Mutations in a minibinder designed against a cyanobacterial phasin domain

A phenylalanine flanked by small and aliphatic side chains marks the helical surface considered here. It belongs to the target, a phasin domain-containing protein from Cyanophyceae, and the sequence shown may be a single domain of that protein. All structures are computed, and every stated effect on binding is a judgement drawn from a prediction of the interface, with nothing measured.

Target sequence: MEENSMPHEVAKERTQLAMEHARLAERHGMQLVERGKTLQQSASSQAAGQFIERQGELVQQHAKNAFELAKTAFESSGEAANQAYEASVEEHSKATEEYTKAIREFAELAQDHIEQSQARIKEVK

Starting design, a 65-residue minibinder: SSSESDLRLIEELIELAEEAYEEGDFNETVRYIFEVIDIKEKEDDDSSVIFGFAARAWEILELLL

In silico complex, binder last:
Amino acid sequence: MEENSMPHEVAKERTQLAMEHARLAERHGMQLVERGKTLQQSASSQAAGQFIERQGELVQQHAKNAFELAKTAFESSGEAANQAYEASVEEHSKATEEYTKAIREFAELAQDHIEQSQARIKEVK
Amino acid sequence: SSSESDLRLIEELIELAEEAYEEGDFNETVRYIFEVIDIKEKEDDDSSVIFGFAARAWEILELLL
């Protein structure tokens, strides 16, 4: 008599979505790296550009890890698939954390830019 | 749930930032984006959806620079 029960297993559509989201996150990380390099062409934004470039690299690393783990989950079954999926989610969360740090730095640049523009307007009036 | 209400608030704040940008209120635009960042830093996770909202915030900041 069968004592097995079917173990609860992560759905394949979830693992496919995780792979797609990881690819998108990697693309955004590449965009951060490129923008960070552009910002480094100006002395006033060189330090922020270096930081944003580094954050972009970290986003890419975690996104690549998340993709490979989601792919492993898609190609696996049972508890192995569940464990790989959960690890993929953790890596994606780390990518999001590093992306958010880049956004804060970029928002500070935008704020400084607005303040400088307002100061110039007052000076010309 | 509490996670869902935070995601709704983030989406609303991004929409407010977009509206503020269209009205030329750039100080308010940046203020709404800082509010999104503050919520994300307090929340532990739902990272794929939040990543999408963060990308929208980045694009708004690009418009300001």

That phenylalanine, target Phe106, meets Trp58, Leu61 and Glu62 of the binder's third helix and its terminal Leu65. Earlier in that helix, binder Phe51, Ala54 and Ala55 gather around target Tyr99. The binder's second helix lies alongside, with Asp38 and Glu41 forming salt bridges to target Arg104. Each candidate is made from, and compared with, the best design so far, called the incumbent.

Candidate 1 combines A55E, E62D and L65F and comes out level with the starting design, which remains the incumbent. Binder position 55 gives up packing on target His28 and Tyr99 to pair with target Arg35, while the shorter Asp62 loses its own bridge to that arginine. The new terminal phenylalanine covers the same residues as the leucine did. One salt bridge may simply be standing in for the other.

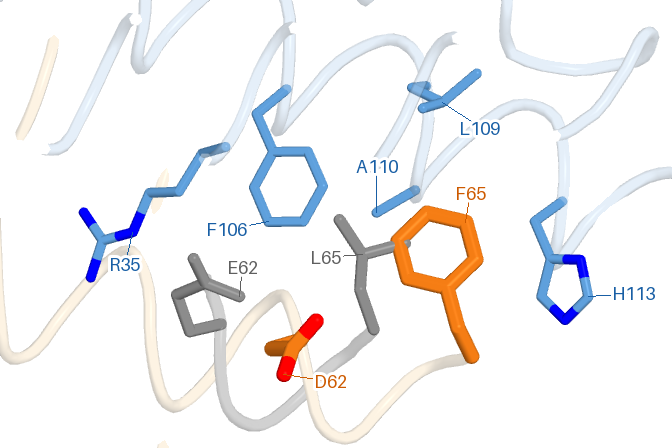
L65F and E62D beside target Arg35, Phe106, Leu109, Ala110 and His113, with old side chains in gray, new ones in orange and target residues in blue. Throughout, dashed lines are the polar contacts of just the one model drawn; the text goes by what most predictions agree on, which may be fewer bonds.

Candidate 2 carries L64F and is expected to reduce affinity. At the end of the binder's third helix, the ring retains the leucine's contacts with target Ala110 and Ile114, and a backbone hydrogen bond to target His113 appears. These contacts do not explain the decline.

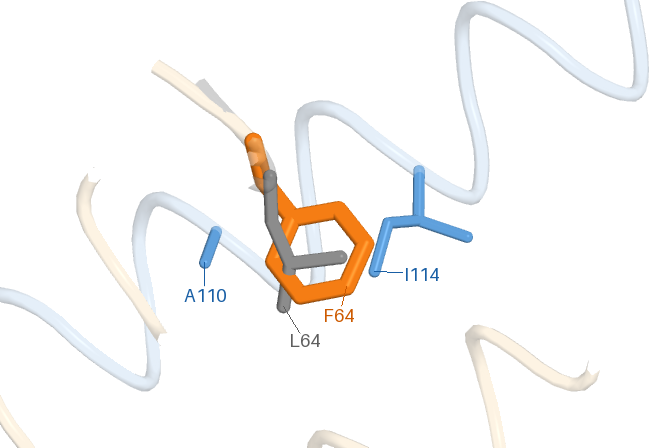
L64F next to target Ala110 and Ile114.

In candidate 3, K40H, E41K and L64M are together predicted to be severely damaging. Binder Lys41 puts a positive charge beside target Arg104, where the glutamate made a salt bridge. Binder His40 hydrogen-bonds to target Thr100 but leaves Thr96, and binder Met64 keeps target Ile114 but leaves Ala110. Charge repulsion is a plausible cause, although it is not tested alone.

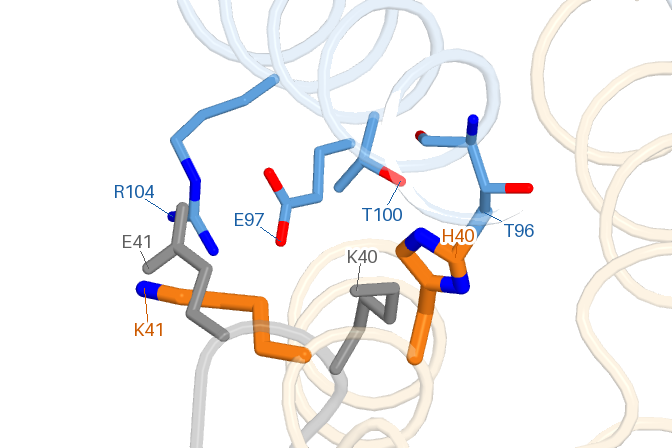
K40H and E41K near target Thr96, Glu97, Thr100 and Arg104.

Candidate 4, W58L, comes out far behind in the prediction. From the middle of the binder's third helix, the tryptophan spans target Leu32, Arg35, Ile52, Ile103 and Phe106, whereas leucine reaches only Ile103 and Phe106. Binder Glu62 also loses contact with target Phe106. Hydrophobicity alone seems insufficient here, probably because leucine lacks the reach and broad face of an aromatic ring.

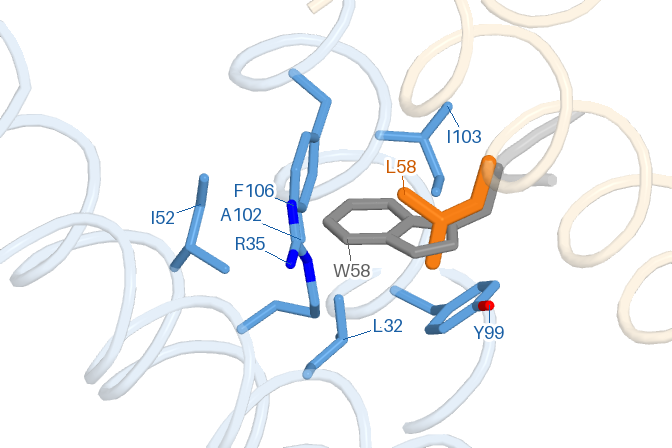
W58L among target Leu32, Arg35, Ile52, Ile103 and Phe106.

Candidate 5 introduces A54F, A55V and L65M, a set that is expected to enhance affinity and is carried forward in a new incumbent. Binder Ala54 touched only target Tyr99, and the phenylalanine extends to Thr100 and Ile103 as well. Binder Val55 stays on target His28 and Tyr99. Binder Met65 keeps target Phe106, Leu109 and Ala110 while dropping His113, and binder Phe51 leaves target Ala95. Fuller nonpolar packing where the alanines stood could account for the gain, but no single mutation can be credited.

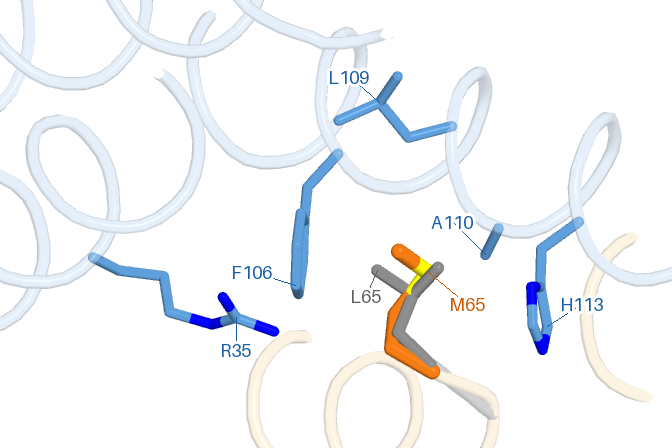
L65M with target Arg35, Phe106, Leu109, Ala110 and His113.

With I33V, W58M and L61Q, candidate 6 falls far behind the new incumbent in the prediction. The binder cannot be placed reliably, so its new contacts are unknown. Previously, binder Ile33 grazed target Ile103, binder Trp58 reached from target Leu32 to Phe106, and binder Leu61 rested on target Phe106 and Ala107. Removing a ring while adding a polar amide may undermine this nonpolar patch.

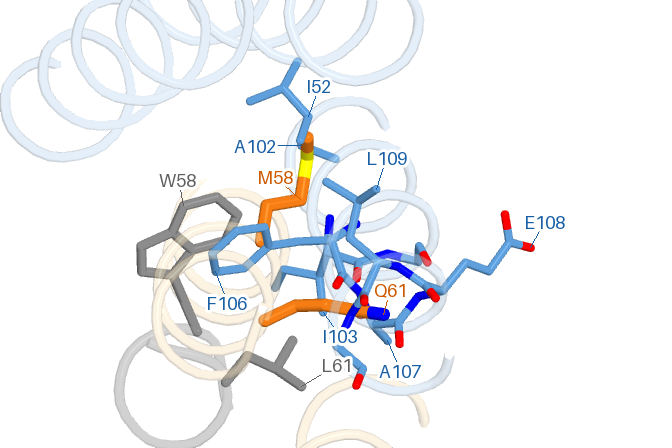
W58M and L61Q, superimposed on the earlier design's pose, near target Ile52, Ile103, Phe106 and Ala107.

Candidate 7 makes the single mutation W58F, which is predicted to be advantageous and joins the incumbent. Phenylalanine lets go of target Ile52 but holds Ile103 and Phe106 and, unlike leucine, Leu32 and Arg35. Elsewhere, binder Asp46 gains a backbone hydrogen bond to target Thr96 and contact with Glu97, binder Ile50 settles against target Thr96, and binder Ser48 loses a hydrogen bond to target His21. The site appears to favor an aromatic ring, and the smaller one may seat more easily, at least with binder Phe54 alongside.

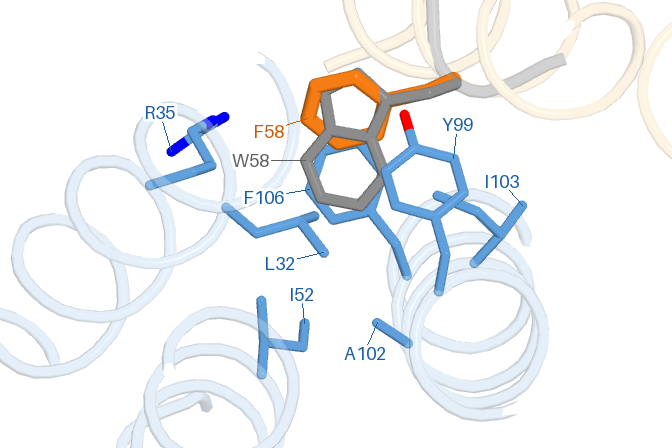
W58F surrounded by target Leu32, Arg35, Ile52, Tyr99, Ile103 and Phe106.

Candidate 8, E11K, is predicted to be tolerated, with no gain that would displace the incumbent. Position 11 lies on the binder's first helix, where neither side chain makes lasting contact with the target, which probably explains why the charge reversal matters little. Binder Asp46 loses its contact with target Glu97.

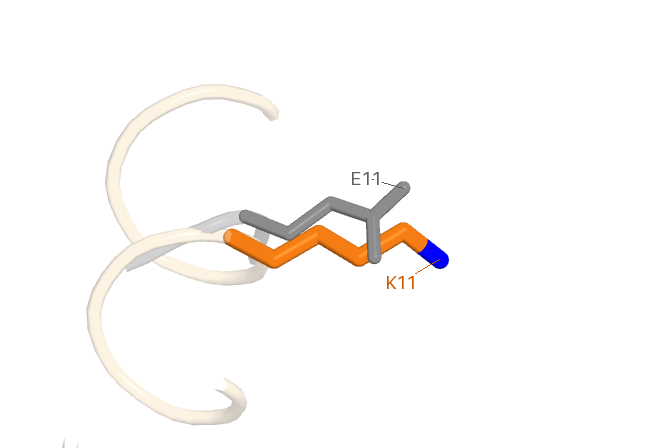
E11K, with no target residue near enough to be drawn.

For candidate 9, S47P is expected to reduce affinity sharply. The serine, in the loop before the binder's third helix, only brushes target Thr96, while proline lies against target Val89, His92 and Ser93. Binder Ser48 regains its hydrogen bond to target His21. However, binder Lys40 leaves target Thr100, and binder Asp46 loses target Ser93 and the backbone bond to Thr96. Proline's constrained backbone may reshape the loop at a cost that its new contacts do not repay.

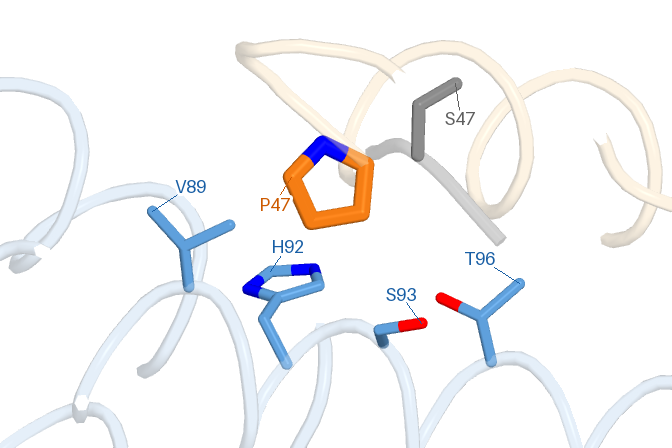
S47P beside target Val89, His92, Ser93 and Thr96.

Candidate 10 combines S47P with G52S and L64F and comes out behind in the prediction. The proline again meets target Val89, His92 and Ser93, now with a backbone hydrogen bond to Thr96. Binder position 52 has no stable target contact before or after, and binder Phe64 adds target Ala110 to Ile114. Binder Lys40, Glu41 and Asp46 lose their respective links to target Thr100, Arg104 and Ser93. The deficit is smaller than with S47P alone, but which added mutation softens it is unresolved.

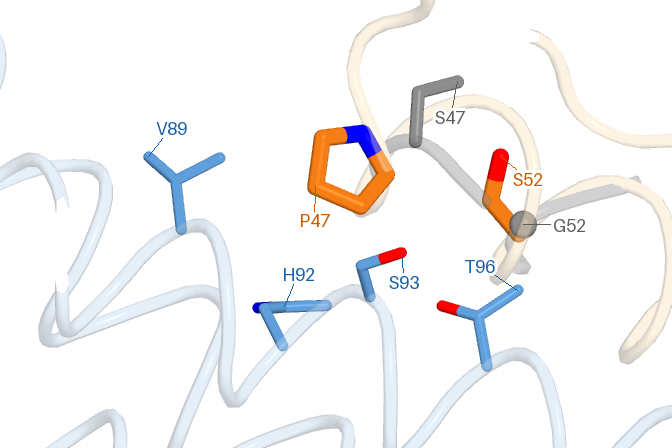
S47P and G52S, shown with target Val89, His92, Ser93 and Thr96.

K40Q, L61K and E62M make up candidate 11, and the combination is predicted to be highly damaging. No dependable bound arrangement emerges. In the incumbent, binder Lys40 touches target Thr100, binder Leu61 covers target Phe106 and Ala107, and binder Glu62 pairs with target Arg35. Putting a charge on a nonpolar surface and removing a salt bridge could both contribute.

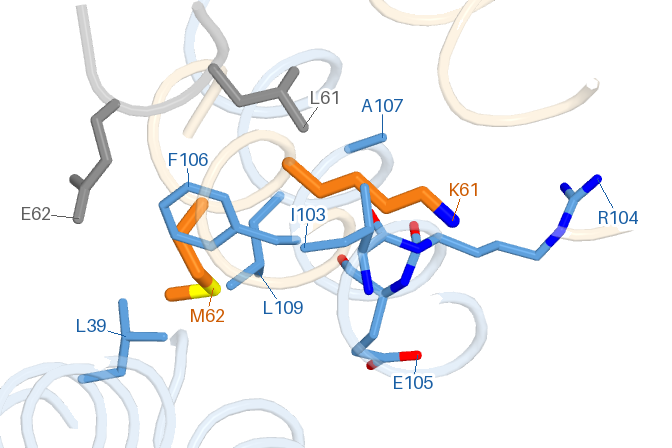
E62M and L61K, overlaid on the earlier design's pose, near target Leu39, Ile103, Arg104, Phe106 and Ala107.

Candidate 12 carries V30M and is expected to leave affinity about the same, so the incumbent stands. On the binder's second helix, valine touches target Gln111 and Ile114, and methionine also reaches Ala107 and Ala110. There seems to be room for a longer side chain, but little reward for it.

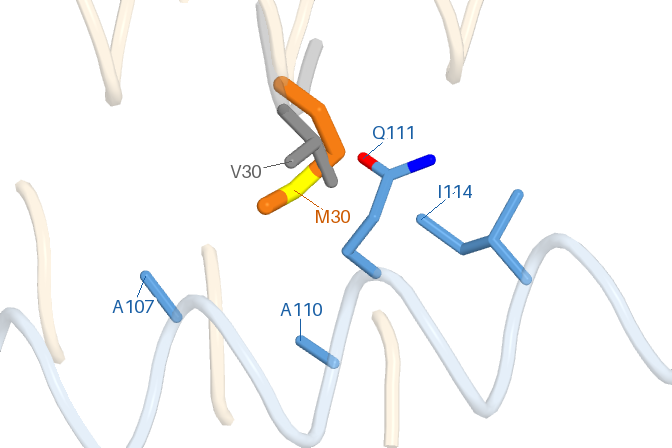
V30M against target Ala107, Ala110, Gln111 and Ile114.

In candidate 13, L61A brings a large predicted reduction in affinity. Alanine still touches target Phe106 but no longer reaches Ala107, and the distant binder Asp46 loses its hold on target Thr96 and Glu97. The leucine's bulk may therefore help seat the whole third helix as well as cover the surface beneath it.

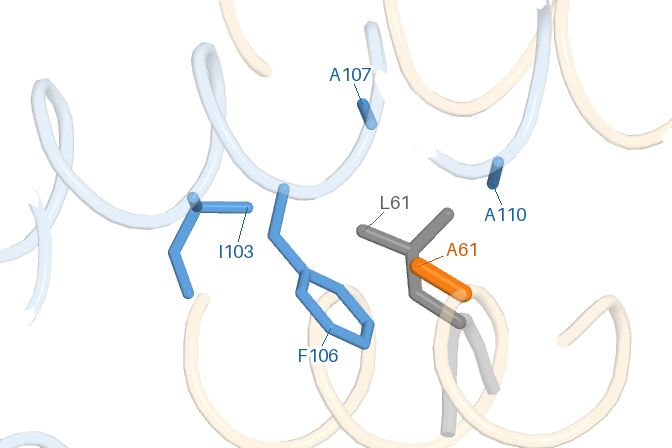
L61A facing target Ile103, Phe106, Ala107 and Ala110.

Candidate 14, V30I, draws level with the incumbent in the prediction and is not retained. Isoleucine contacts target Gln111 and Ile114 just as valine does. Binder Phe26 slips off target Ile114, while binder Asp46 gains a backbone hydrogen bond to target Ser93. As with methionine, the exact nonpolar shape at this position appears unimportant.

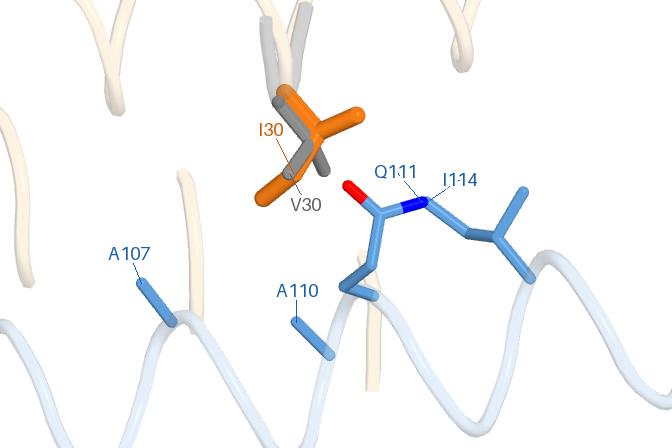
V30I near target Ala107, Ala110, Gln111 and Ile114.

Candidate 15 introduces I50V, which is predicted to be neutral and leaves the incumbent in place. Near the start of the binder's third helix, either side chain rests on target Thr96, suggesting that isoleucine's extra carbon is dispensable.

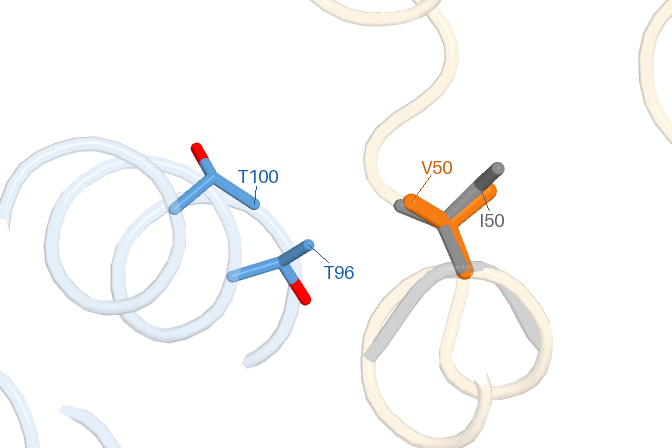
I50V beside target Thr96 and Thr100.

D46K, in candidate 16, is predicted to be tolerated without benefit and is not adopted. The aspartate in the binder's loop contacts target Ser93, Thr96 and the similarly charged Glu97, with a backbone hydrogen bond to Thr96. Lysine keeps target Ser93 and exchanges the rest for a salt bridge to target Glu90. Binder Ser48 gains a hydrogen bond to target His21, and binder Met65 loses a contact with target His113. Since the bond to Thr96 is replaceable here, its loss alone probably does not explain S47P or L61A.

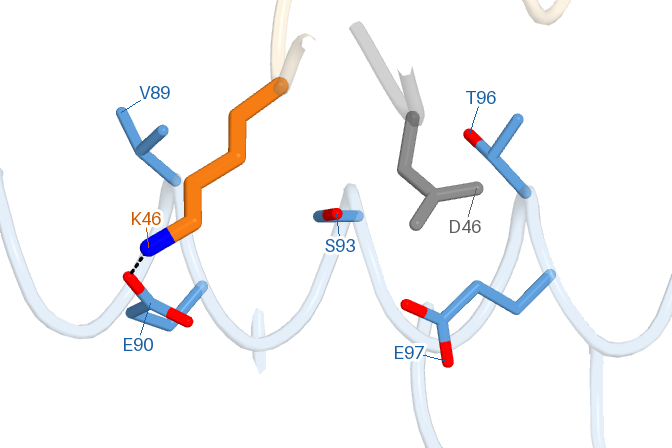
D46K with target Val89, Glu90, Ser93, Thr96 and Glu97.

Candidate 17 brings together I37W, F54Q and E62W and trails by a wide margin in the prediction. Binder Trp37 adds target Ala107 to Ile103 and Arg104, but its neighbors Phe34 and Asp38 lose, respectively, contact with target Glu108 and the salt bridge to target Arg104. Binder Gln54 sets a polar group against target Tyr99 and Ile103 and leaves Thr100. Binder Trp62 spreads onto target Thr38 and Leu39, ceding the bridge with target Arg35 to binder Glu59. Crowding along the second helix and loss of the ring at position 54 are both possible causes.

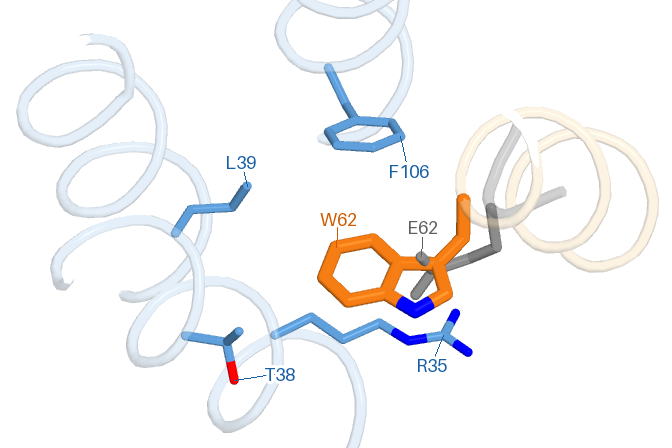
E62W among target Arg35, Thr38, Leu39 and Phe106.

Candidate 18, with I37Y, L61F and E62Q, is expected to reduce affinity greatly. Binder Tyr37 trades target Ile103 for Thr100, to which binder Lys40 now hydrogen-bonds, and binder Phe61 extends onto target Ile103 and Ala110. Meanwhile, the binder's neutral Gln62 loses target Arg35, and binder Asp38 and Glu41 both lose their bridges to target Arg104. Broader packing apparently fails to compensate for the missing charge pairs, though the mutations cannot be judged separately.

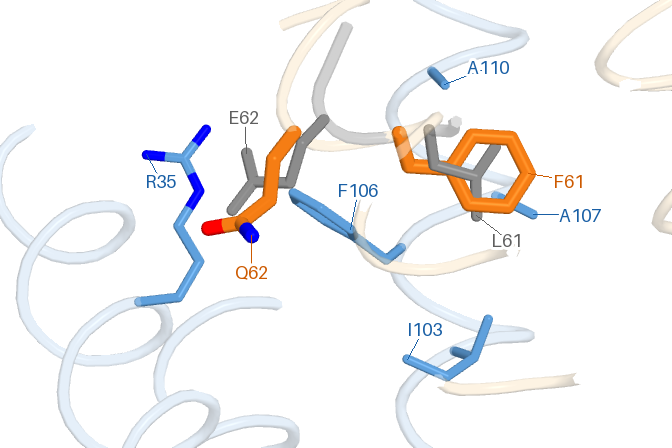
L61F and E62Q near target Arg35, Ile103, Phe106, Ala107 and Ala110.

Candidate 19 carries S47T, F58W and E62D and comes out behind in the prediction. Binder Thr47 only skims target His92 and Thr96, the restored tryptophan meets the same residues as the phenylalanine, and binder Asp62 preserves the bridge to target Arg35. Binder Val30 loses target Gln111, and binder Asp46 loses target Glu97 and the backbone bond to Thr96. The result agrees with a preference for phenylalanine at position 58, without isolating it.

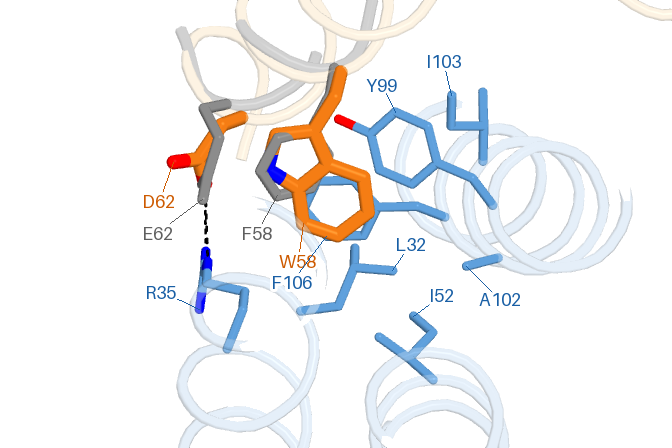
F58W and E62D with target Leu32, Arg35, Ile52, Ile103 and Phe106.

The best design overall is candidate 7, which carries A54F, A55V, W58F and L65M. It comes out ahead of the starting design in the prediction, and its interface is modelled with confidence.

Final design: SSSESDLRLIEELIELAEEAYEEGDFNETVRYIFEVIDIKEKEDDDSSVIFGFFVRAFEILELLM

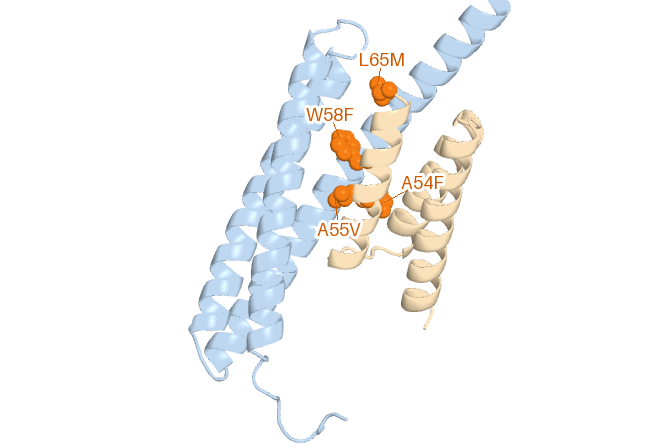
The whole final complex, with the target in pale blue, the binder in pale orange and side chains that differ from the start as orange spheres.

Against this target, the predictions favor a nonpolar stripe along the binder's third helix. Binder Phe51, Phe54 and Val55 surround target Tyr99, although their separate contributions are untested. The clearest preferences are for an aromatic ring at binder position 58, ideally phenylalanine, spanning target Leu32, Arg35, Ile103 and Phe106, and for leucine at binder position 61, over target Phe106 and Ala107. Beside this stripe, the favored designs pair acids with the target's arginines: binder Asp38 and Glu41 with Arg104, and binder Glu62 with Arg35. Binder positions 11, 30, 46 and 50 accept the substitutions tried.

On the binder, the predictions disfavor leucine at 58, alanine at 61, proline at 47 and phenylalanine at 64. On the weaker evidence of combined mutations, they also argue against a positive charge at 41, polar side chains at 54 or 61 and large rings at 37. Extra contact alone earns little predicted affinity, and added bulk is best placed where it leaves the central packing and the salt bridges intact.